Student: The target is a bacterial DUF3024 domain-containing protein: MAFSEIELKRIEKEVGDFCEKRSPVEIRDKLSFQYRIKAHDVIIYTRRPRWDNPKEWMESDMAKIKYVRTSNMWQLFWQRANGKWFSYEPFPHSKNLKSIIEEIEADQYGCFFG

The starting antibody Fv, numbered sequentially along each chain, is: VH: QVQLVQSGAEVKKPGSSVKVSCKASGGSIEDFVLSWVRQAPGQGLEWMGWINAGAGKTNYAQKFQGRVIITADESSNTAYMELNSLKSEDTAVYYCAKGPMYRSIDEPSKAAGVFDIWGQGTMVTVSS VL: DIVLTQTPLSLPVSLGDQASISCRSSQSLLSSNGYTYLHWYLQKPGQSPKLLIYKVSNRFSGVPDRFSGSGSGTDFTLKISRVEAEDLGVYFCSQSQGPSLFTFGAGTKLELK

Co-folded model of the target and the binder:
Amino acid sequence: MAFSEIELKRIEKEVGDFCEKRSPVEIRDKLSFQYRIKAHDVIIYTRRPRWDNPKEWMESDMAKIKYVRTSNMWQLFWQRANGKWFSYEPFPHSKNLKSIIEEIEADQYGCFFG
Amino acid sequence: QVQLVQSGAEVKKPGSSVKVSCKASGGSIEDFVLSWVRQAPGQGLEWMGWINAGAGKTNYAQKFQGRVIITADESSNTAYMELNSLKSEDTAVYYCAKGPMYRSIDEPSKAAGVFDIWGQGTMVTVSS
Amino acid sequence: DIVLTQTPLSLPVSLGDQASISCRSSQSLLSSNGYTYLHWYLQKPGQSPKLLIYKVSNRFSGVPDRFSGSGSGTDFTLKISRVEAEDLGVYFCSQSQGPSLFTFGAGTKLELK
């Protein structure tokens, strides 16, 4: 069930580069983008200092990318305000992880950034 | 079909604040992005920011960052735009505008900055 | 900021004329996902703006086929094949390249000669 080393390198290339590009050194103390892996889920999240205690970090999930091994497909989810994950209906899946990242970057429905 | 009805005209003094409401009907405010756009007399259109109440997210134009607050009340299906520290150049008609519904298969594919339904507008006059 | 420059600012016409309105962007509006986020609105006197065309060439529901949009990259055009009285008003182009910072052209007033 875990990702292979080759799959982890592909995730680091596409998702990790996205996160690094959006977390330049000059703003990293105020906002950074990171990802974590849980089973087949790649979750992109933001880190910000807490408003009530600036020495602590607050993490907020923004996107979930699920790999479906049987179809060799990446599924894209967004998080509603109640914390539940919903399929991103405008672009719900792709065989190409880079295409998923491009749709997150475009964010044409205000579902990821903000 | 979604409709947007805004609160009435307001006259404000410089340095005060205004809060304009935008009530949606025919659809849930949680199902689309709602933007605020203003138009000074005889001028063009200026986007101020949006709220996605369904995602719990907002985004503001840099020009208004720190002065504008956009909120939504899901129980009343109403969005609000509050503009603080008003100046005479803030005299304008303020529109709320609906972006695409991200859960409707019957709606054409659109972008967040595509406004298919607009409120009637709210005139805000800032004068001493 | 992406600046949209419309020409002309005023376009006098007779009913039945063909009309053409230009919108030029200070940078390409082609997104990495292959879409171009350039849109057109009409605002009639005393009314809210109304969507005509989205993503360069897609007519919004109920918009007559005498309206057409074209262009790519930085240069875009709205055409009206036969102007009718209901088409008079101010036309705006707009862009929504990213998730924020949407901008509008200054407008083109379509009016009778």

All structures and binding effects here are computed, not measured.

VH Gly56 grazes target Ala81, and VH Tyr102 rests against target Trp78, Tyr109 and Cys111. If the starting design, our baseline, acquires VH G56E+Y102F, which way would predicted binding move?

Tutor: Downward, most likely. The mutant has no reliable pose, so its contacts can't be read, and either substitution could be responsible.

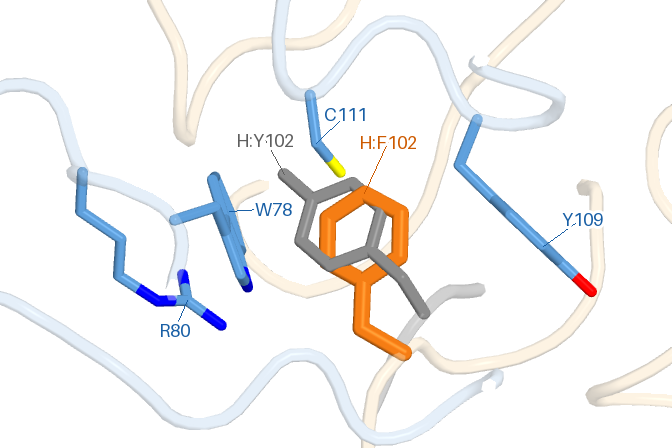
VH Y102F near target Trp78, Arg80, Tyr109 and Cys111, with the old side chain gray, the new one orange and target residues blue. Each close-up shows one of several predicted models, with close polar atoms joined by dashes; only those that persist from model to model count as bonds in the text.

Student: VL Leu30 makes no lasting target contact. Would I regret ordering VH Y102F + VL L30V?

Tutor: No, predicted binding improves, and this becomes the baseline. VH Phe102 keeps all three of the tyrosine's partners, suggesting that the hydroxyl is dispensable. VL Val30 stays out of contact, but nearby VL Ser32 gains hydrogen bonds to the backbone of target Glu102 and Ala106. Either substitution could supply the gain, and G56E now looks the likelier source of the previous loss.

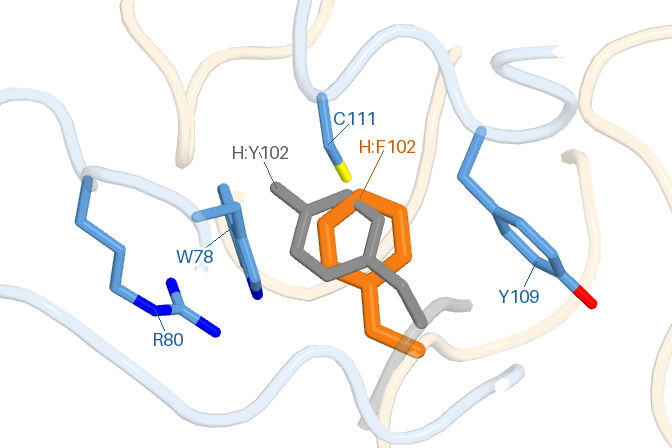
VH Y102F beside target Trp78, Tyr109 and Cys111.

Student: VH Gly54 hydrogen-bonds to target Ala81, backbone to backbone. Does VH G54S+G56R gain or lose computed affinity?

Tutor: It is predicted to lose affinity. VH Ser54 keeps that bond, touches target Trp78 and bonds to Arg80, while VH Arg56 meets target Ala81. However, VH Ala111 and VL Gln97 let go of target Gln108. Glycine permits backbone shapes that other residues resist, so the new contacts may come at the price of strain in CDR-H2.

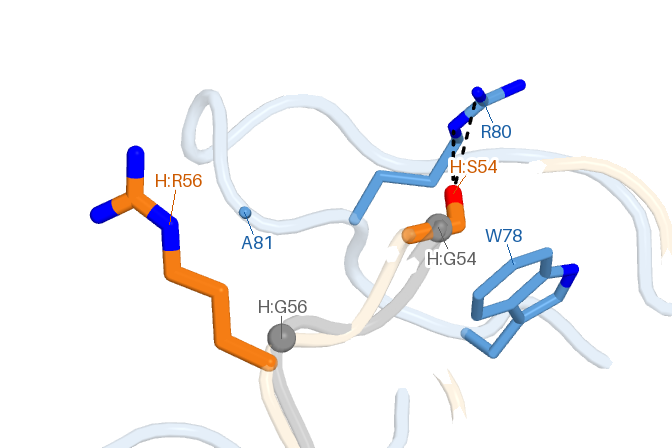
VH G54S+G56R near target Trp78, Arg80 and Ala81.

Student: VH Asp31 forms a salt bridge with target Arg80. Is VH D31Q+G56L worth synthesizing if my goal is tighter predicted binding?

Tutor: No, it is predicted to bind worse. Neutral VH Gln31 loses the bridge, although VH Glu30 takes it over. VH Leu56 leans on target Ala81, and VH Phe102 loses target Cys111. Acidic, basic and hydrophobic replacements for Gly56 have all accompanied losses, hinting that glycine matters, though none comes alone.

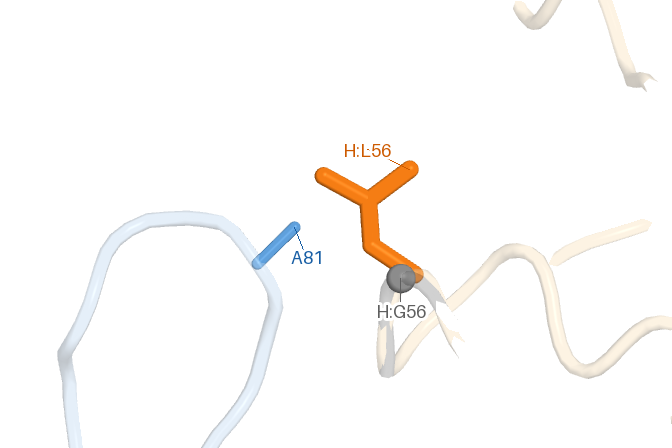
VH G56L beside target Ala81.

Student: The backbones of VH Glu30 and Lys110 bond to target Arg80 and Tyr109, respectively. VH Ala111 touches target Gln108, and VH Asp106 has no steady partner. Would VH E30D+D106G+K110L+A111L be expected to disrupt binding?

Tutor: Yes, severely, by prediction, and no dependable pose emerges. Removing two charges and adding a glycine might reshape CDR-H3, but the blame can't be assigned.

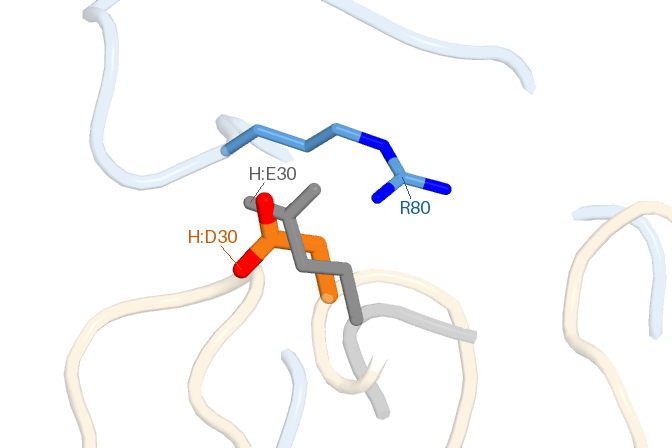
VH E30D near target Arg80.

Student: VH Thr58 brushes target Gly114, while VH Ser104 and Gly113 lack steady contacts. VH Ala112 lies against target Tyr109 and shares a backbone bond with Gln108. Where would modelled binding go with VH T58A+S104T+A112T+G113K?

Tutor: Upward, most likely, and all four enter the baseline. VH Lys113 now lies against target Gln108. VH Thr104 grazes target Glu89, VH Thr112 only skims target Gln108 and Tyr109, and VH Ala58 is out of contact.

VH Arg103 also gains a salt bridge to target Glu89, and VH Glu30 replaces Asp31 in bridging to target Arg80. The added packing and charge pairing may help, but no single substitution can take the credit.

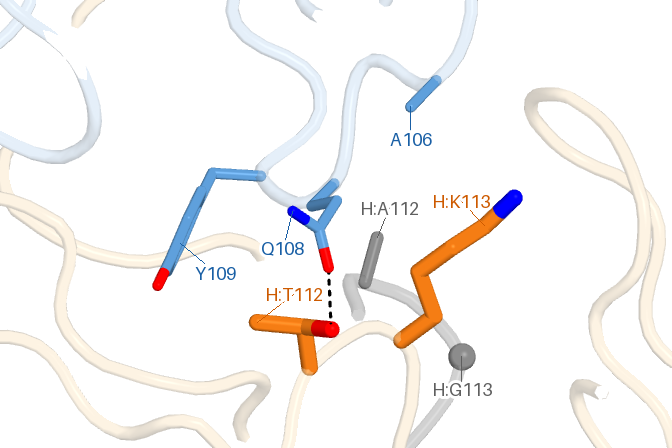
VH A112T+G113K near target Ala106, Gln108 and Tyr109, with the old binder laid onto the new pose.

Student: In this baseline, neither VH Ala111 nor VL Ser100 holds a target contact. Is VH A111L + VL S100P an order I'd regret?

Tutor: No, computed binding improves, so both carry forward. Neither new residue makes steady contact, so contacts don't explain the gain. Proline might stiffen CDR-L3, but that is a guess. VH Leu111 is evidently tolerated here, despite appearing in the earlier mutant with E30D.

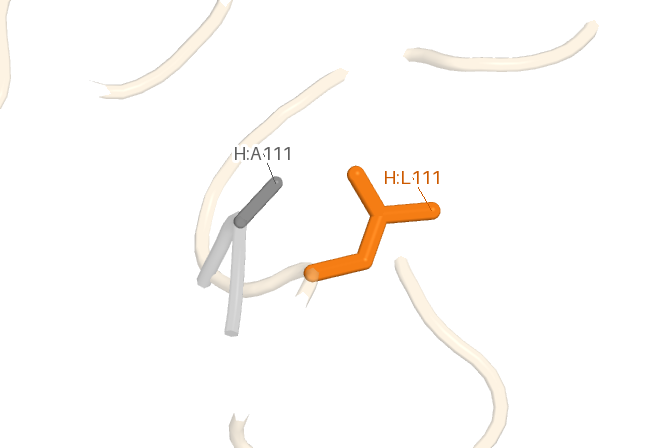
VH A111L, with no target residue close enough to draw.

Student: VH Arg103 lies against target Trp78, Phe86 and Glu89, near the like-charged Arg80, and VH Gly56 still grazes target Ala81. Is VH G56E+R103Y predicted to gain or lose affinity?

Tutor: It loses a great deal of predicted affinity. VH Glu56 touches target Ala81, but of the arginine's partners, VH Tyr103 keeps only target Glu89. VH Thr104 also loses its backbone bond to that glutamate. Arginine's reach and charge plausibly suit this aromatic and acidic patch, though replacing Gly56 may contribute to the loss.

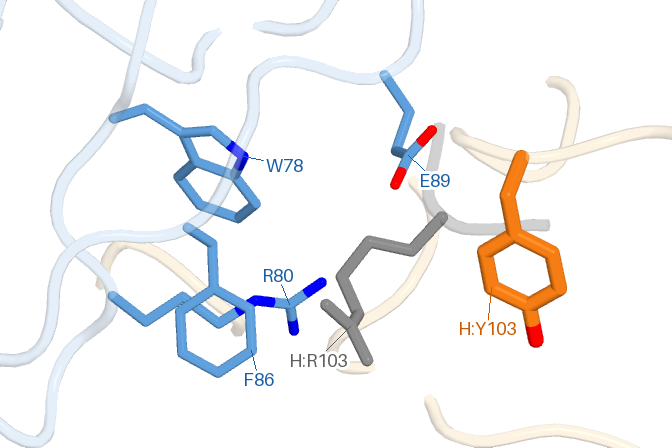
VH R103Y among target Trp78, Arg80, Phe86 and Glu89.

Student: VH Val33 touches target Tyr109. VH Lys57 bonds to the backbone of target Phe112 and lies against it and Gly114. VH Gly54 and Thr104 have their backbone bonds to target Ala81 and Glu89. Is VH V33D+G54K+K57R+T104G worth making?

Tutor: No, its computed binding is far worse, and its pose is uncertain. Four contacting residues change together. A charge replacing valine against an aromatic ring could be costly, as could losing Gly54.

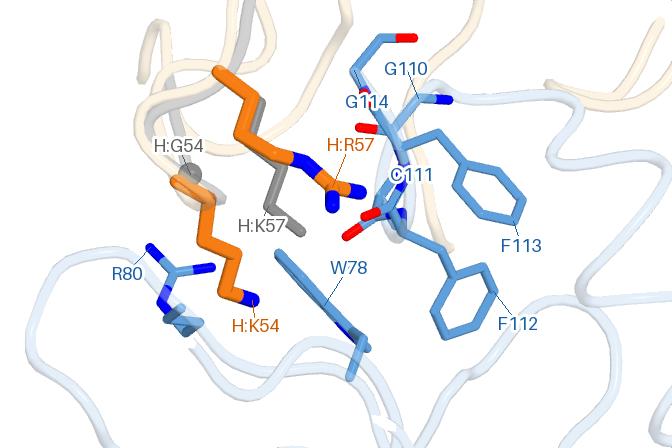
VH G54K+K57R near target Trp78, Arg80, Phe112 and Gly114, with the mutant laid onto the baseline's pose.

Student: VH Pro100 only brushes target Tyr109, and VH Arg103 spans target Trp78, Phe86 and Glu89. Would VH P100H+R103S disrupt predicted binding?

Tutor: Yes, modelled binding weakens. VH His100 brushes the same tyrosine, but VH Ser103 holds no target contact, and VH Thr104 again loses its bond to target Glu89. Both replacements for Arg103 shed contacts, which supports a role for arginine, although losing proline's rigidity could also matter.

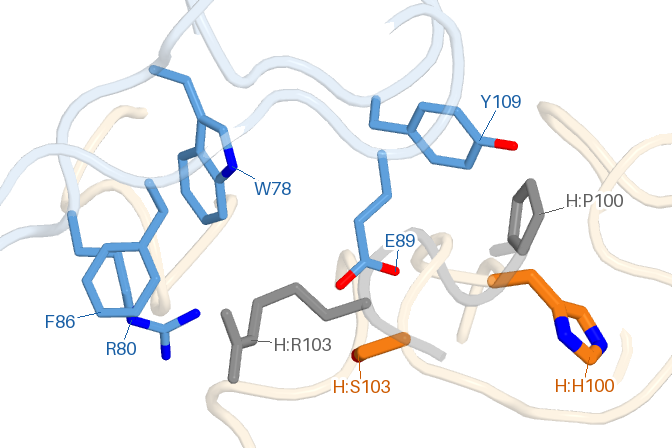
VH P100H+R103S near target Trp78, Phe86, Glu89 and Tyr109.

Student: VH Asn52 bonds to the backbone of target Tyr109 and sits against Gly110, while VH Pro108 touches target Pro90. Which way would VH N52Y+P108M move computed binding?

Tutor: Sharply downward, most likely, with no trustworthy pose. Tyrosine may be unable to reproduce the small amide's bond so close to the target backbone, and methionine may loosen CDR-H3.

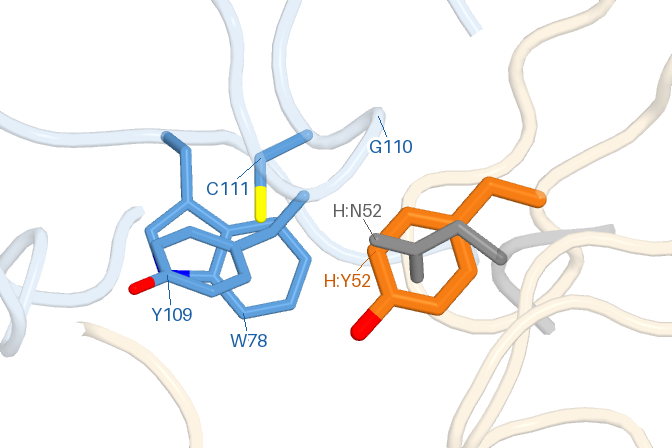
VH N52Y near target Trp78, Tyr109, Gly110 and Cys111.

Student: Like VH Asn52, VH Ser109 bonds to target Tyr109, in its case through its own backbone. Would I regret VH N52D+S109P?

Tutor: Probably, since predicted binding is far worse and the pose unresolved. Aspartate matches asparagine's size but cannot donate a side-chain hydrogen bond, while proline lacks a backbone NH and restricts the loop. Either could upset the hold on target Tyr109.

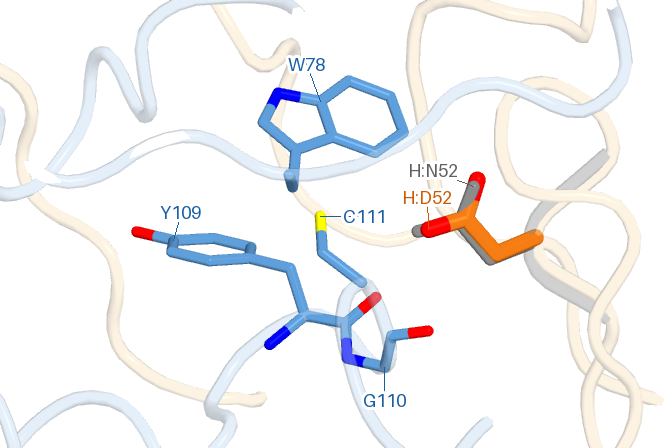
VH N52D near target Tyr109 and Gly110, with the mutant laid onto the baseline's pose.

Student: VH Ala53 skims target Ala81, and VH Phe102 nestles among target Trp78, Tyr109 and Cys111. Does VH A53M+F102N gain or lose modelled affinity?

Tutor: It loses heavily in the predictions. VH Met53 still only skims target Ala81, and VH Asn102 retains just target Trp78. A new backbone bond from VH Leu111 to target Tyr109 doesn't compensate. Tyrosine and phenylalanine both reach all three partners, so the missing ring is the likely cause, though it isn't tested alone.

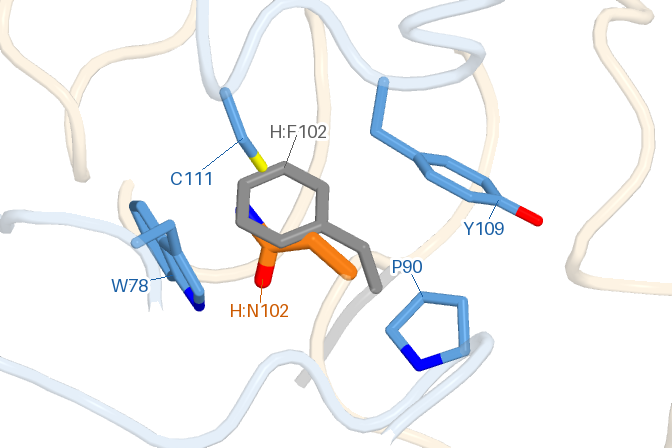
VH F102N near target Trp78, Pro90, Tyr109 and Cys111.

Student: VH Val33 rests on target Tyr109, and VH Ala55 against target Trp78 and Cys111. Is VH V33G+A55M worth synthesizing?

Tutor: No, it is expected to bind far worse, and no convincing pose appears. Glycine, like aspartate earlier, removes valine's hydrophobic surface, while methionine may overfill alanine's space.

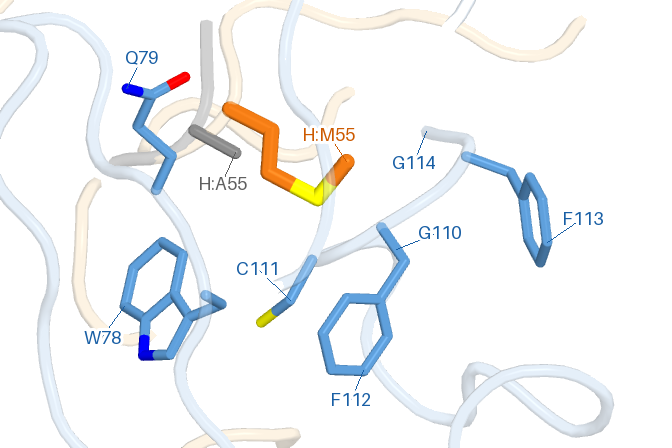
VH A55M near target Trp78, Gly110 and Cys111, with the mutant laid onto the baseline's pose.

Student: Which design comes out best overall?

Tutor: The baseline carrying VH T58A+Y102F+S104T+A111L+A112T+G113K and VL L30V+S100P. Its predicted binding is far better than the start's, with moderate confidence in the interface: VH: QVQLVQSGAEVKKPGSSVKVSCKASGGSIEDFVLSWVRQAPGQGLEWMGWINAGAGKANYAQKFQGRVIITADESSNTAYMELNSLKSEDTAVYYCAKGPMFRTIDEPSKLTKVFDIWGQGTMVTVSS VL: DIVLTQTPLSLPVSLGDQASISCRSSQSLVSSNGYTYLHWYLQKPGQSPKLLIYKVSNRFSGVPDRFSGSGSGTDFTLKISRVEAEDLGVYFCSQSQGPPLFTFGAGTKLELK

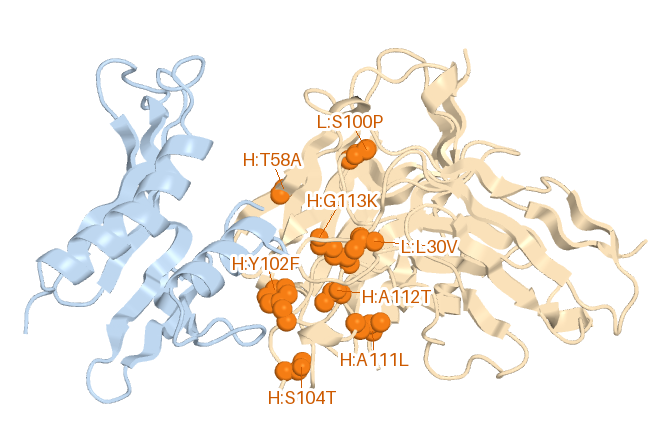
The final complex, with the target pale blue, the binder pale orange and side chains that differ from the start as orange spheres.

Student: So what does this target want from a binder?

Tutor: The predictions favor an aromatic ring at VH 102 against target Trp78, Tyr109 and Cys111, supported by small hydrophobic residues, VH Val33 and Ala55. They favor VH Arg103 across target Trp78, Phe86 and Glu89, and an acidic CDR-H1 residue facing target Arg80.

The target's C-terminal stretch offers hydrogen bonds: Tyr109 to VH Asn52 and Ser109, Phe112 to VH Lys57, and Gly114 to VH Asn59. VH Trp50 packs along that stretch, and VH Thr112 and Lys113 cover target Gln108.

The predictions argue against replacing VH Gly54, Gly56, Asn52 or Arg103, enlarging Ala55, or stripping hydrophobic surface from positions 33 and 102. Since every mutant combines substitutions, each of these preferences remains an inference.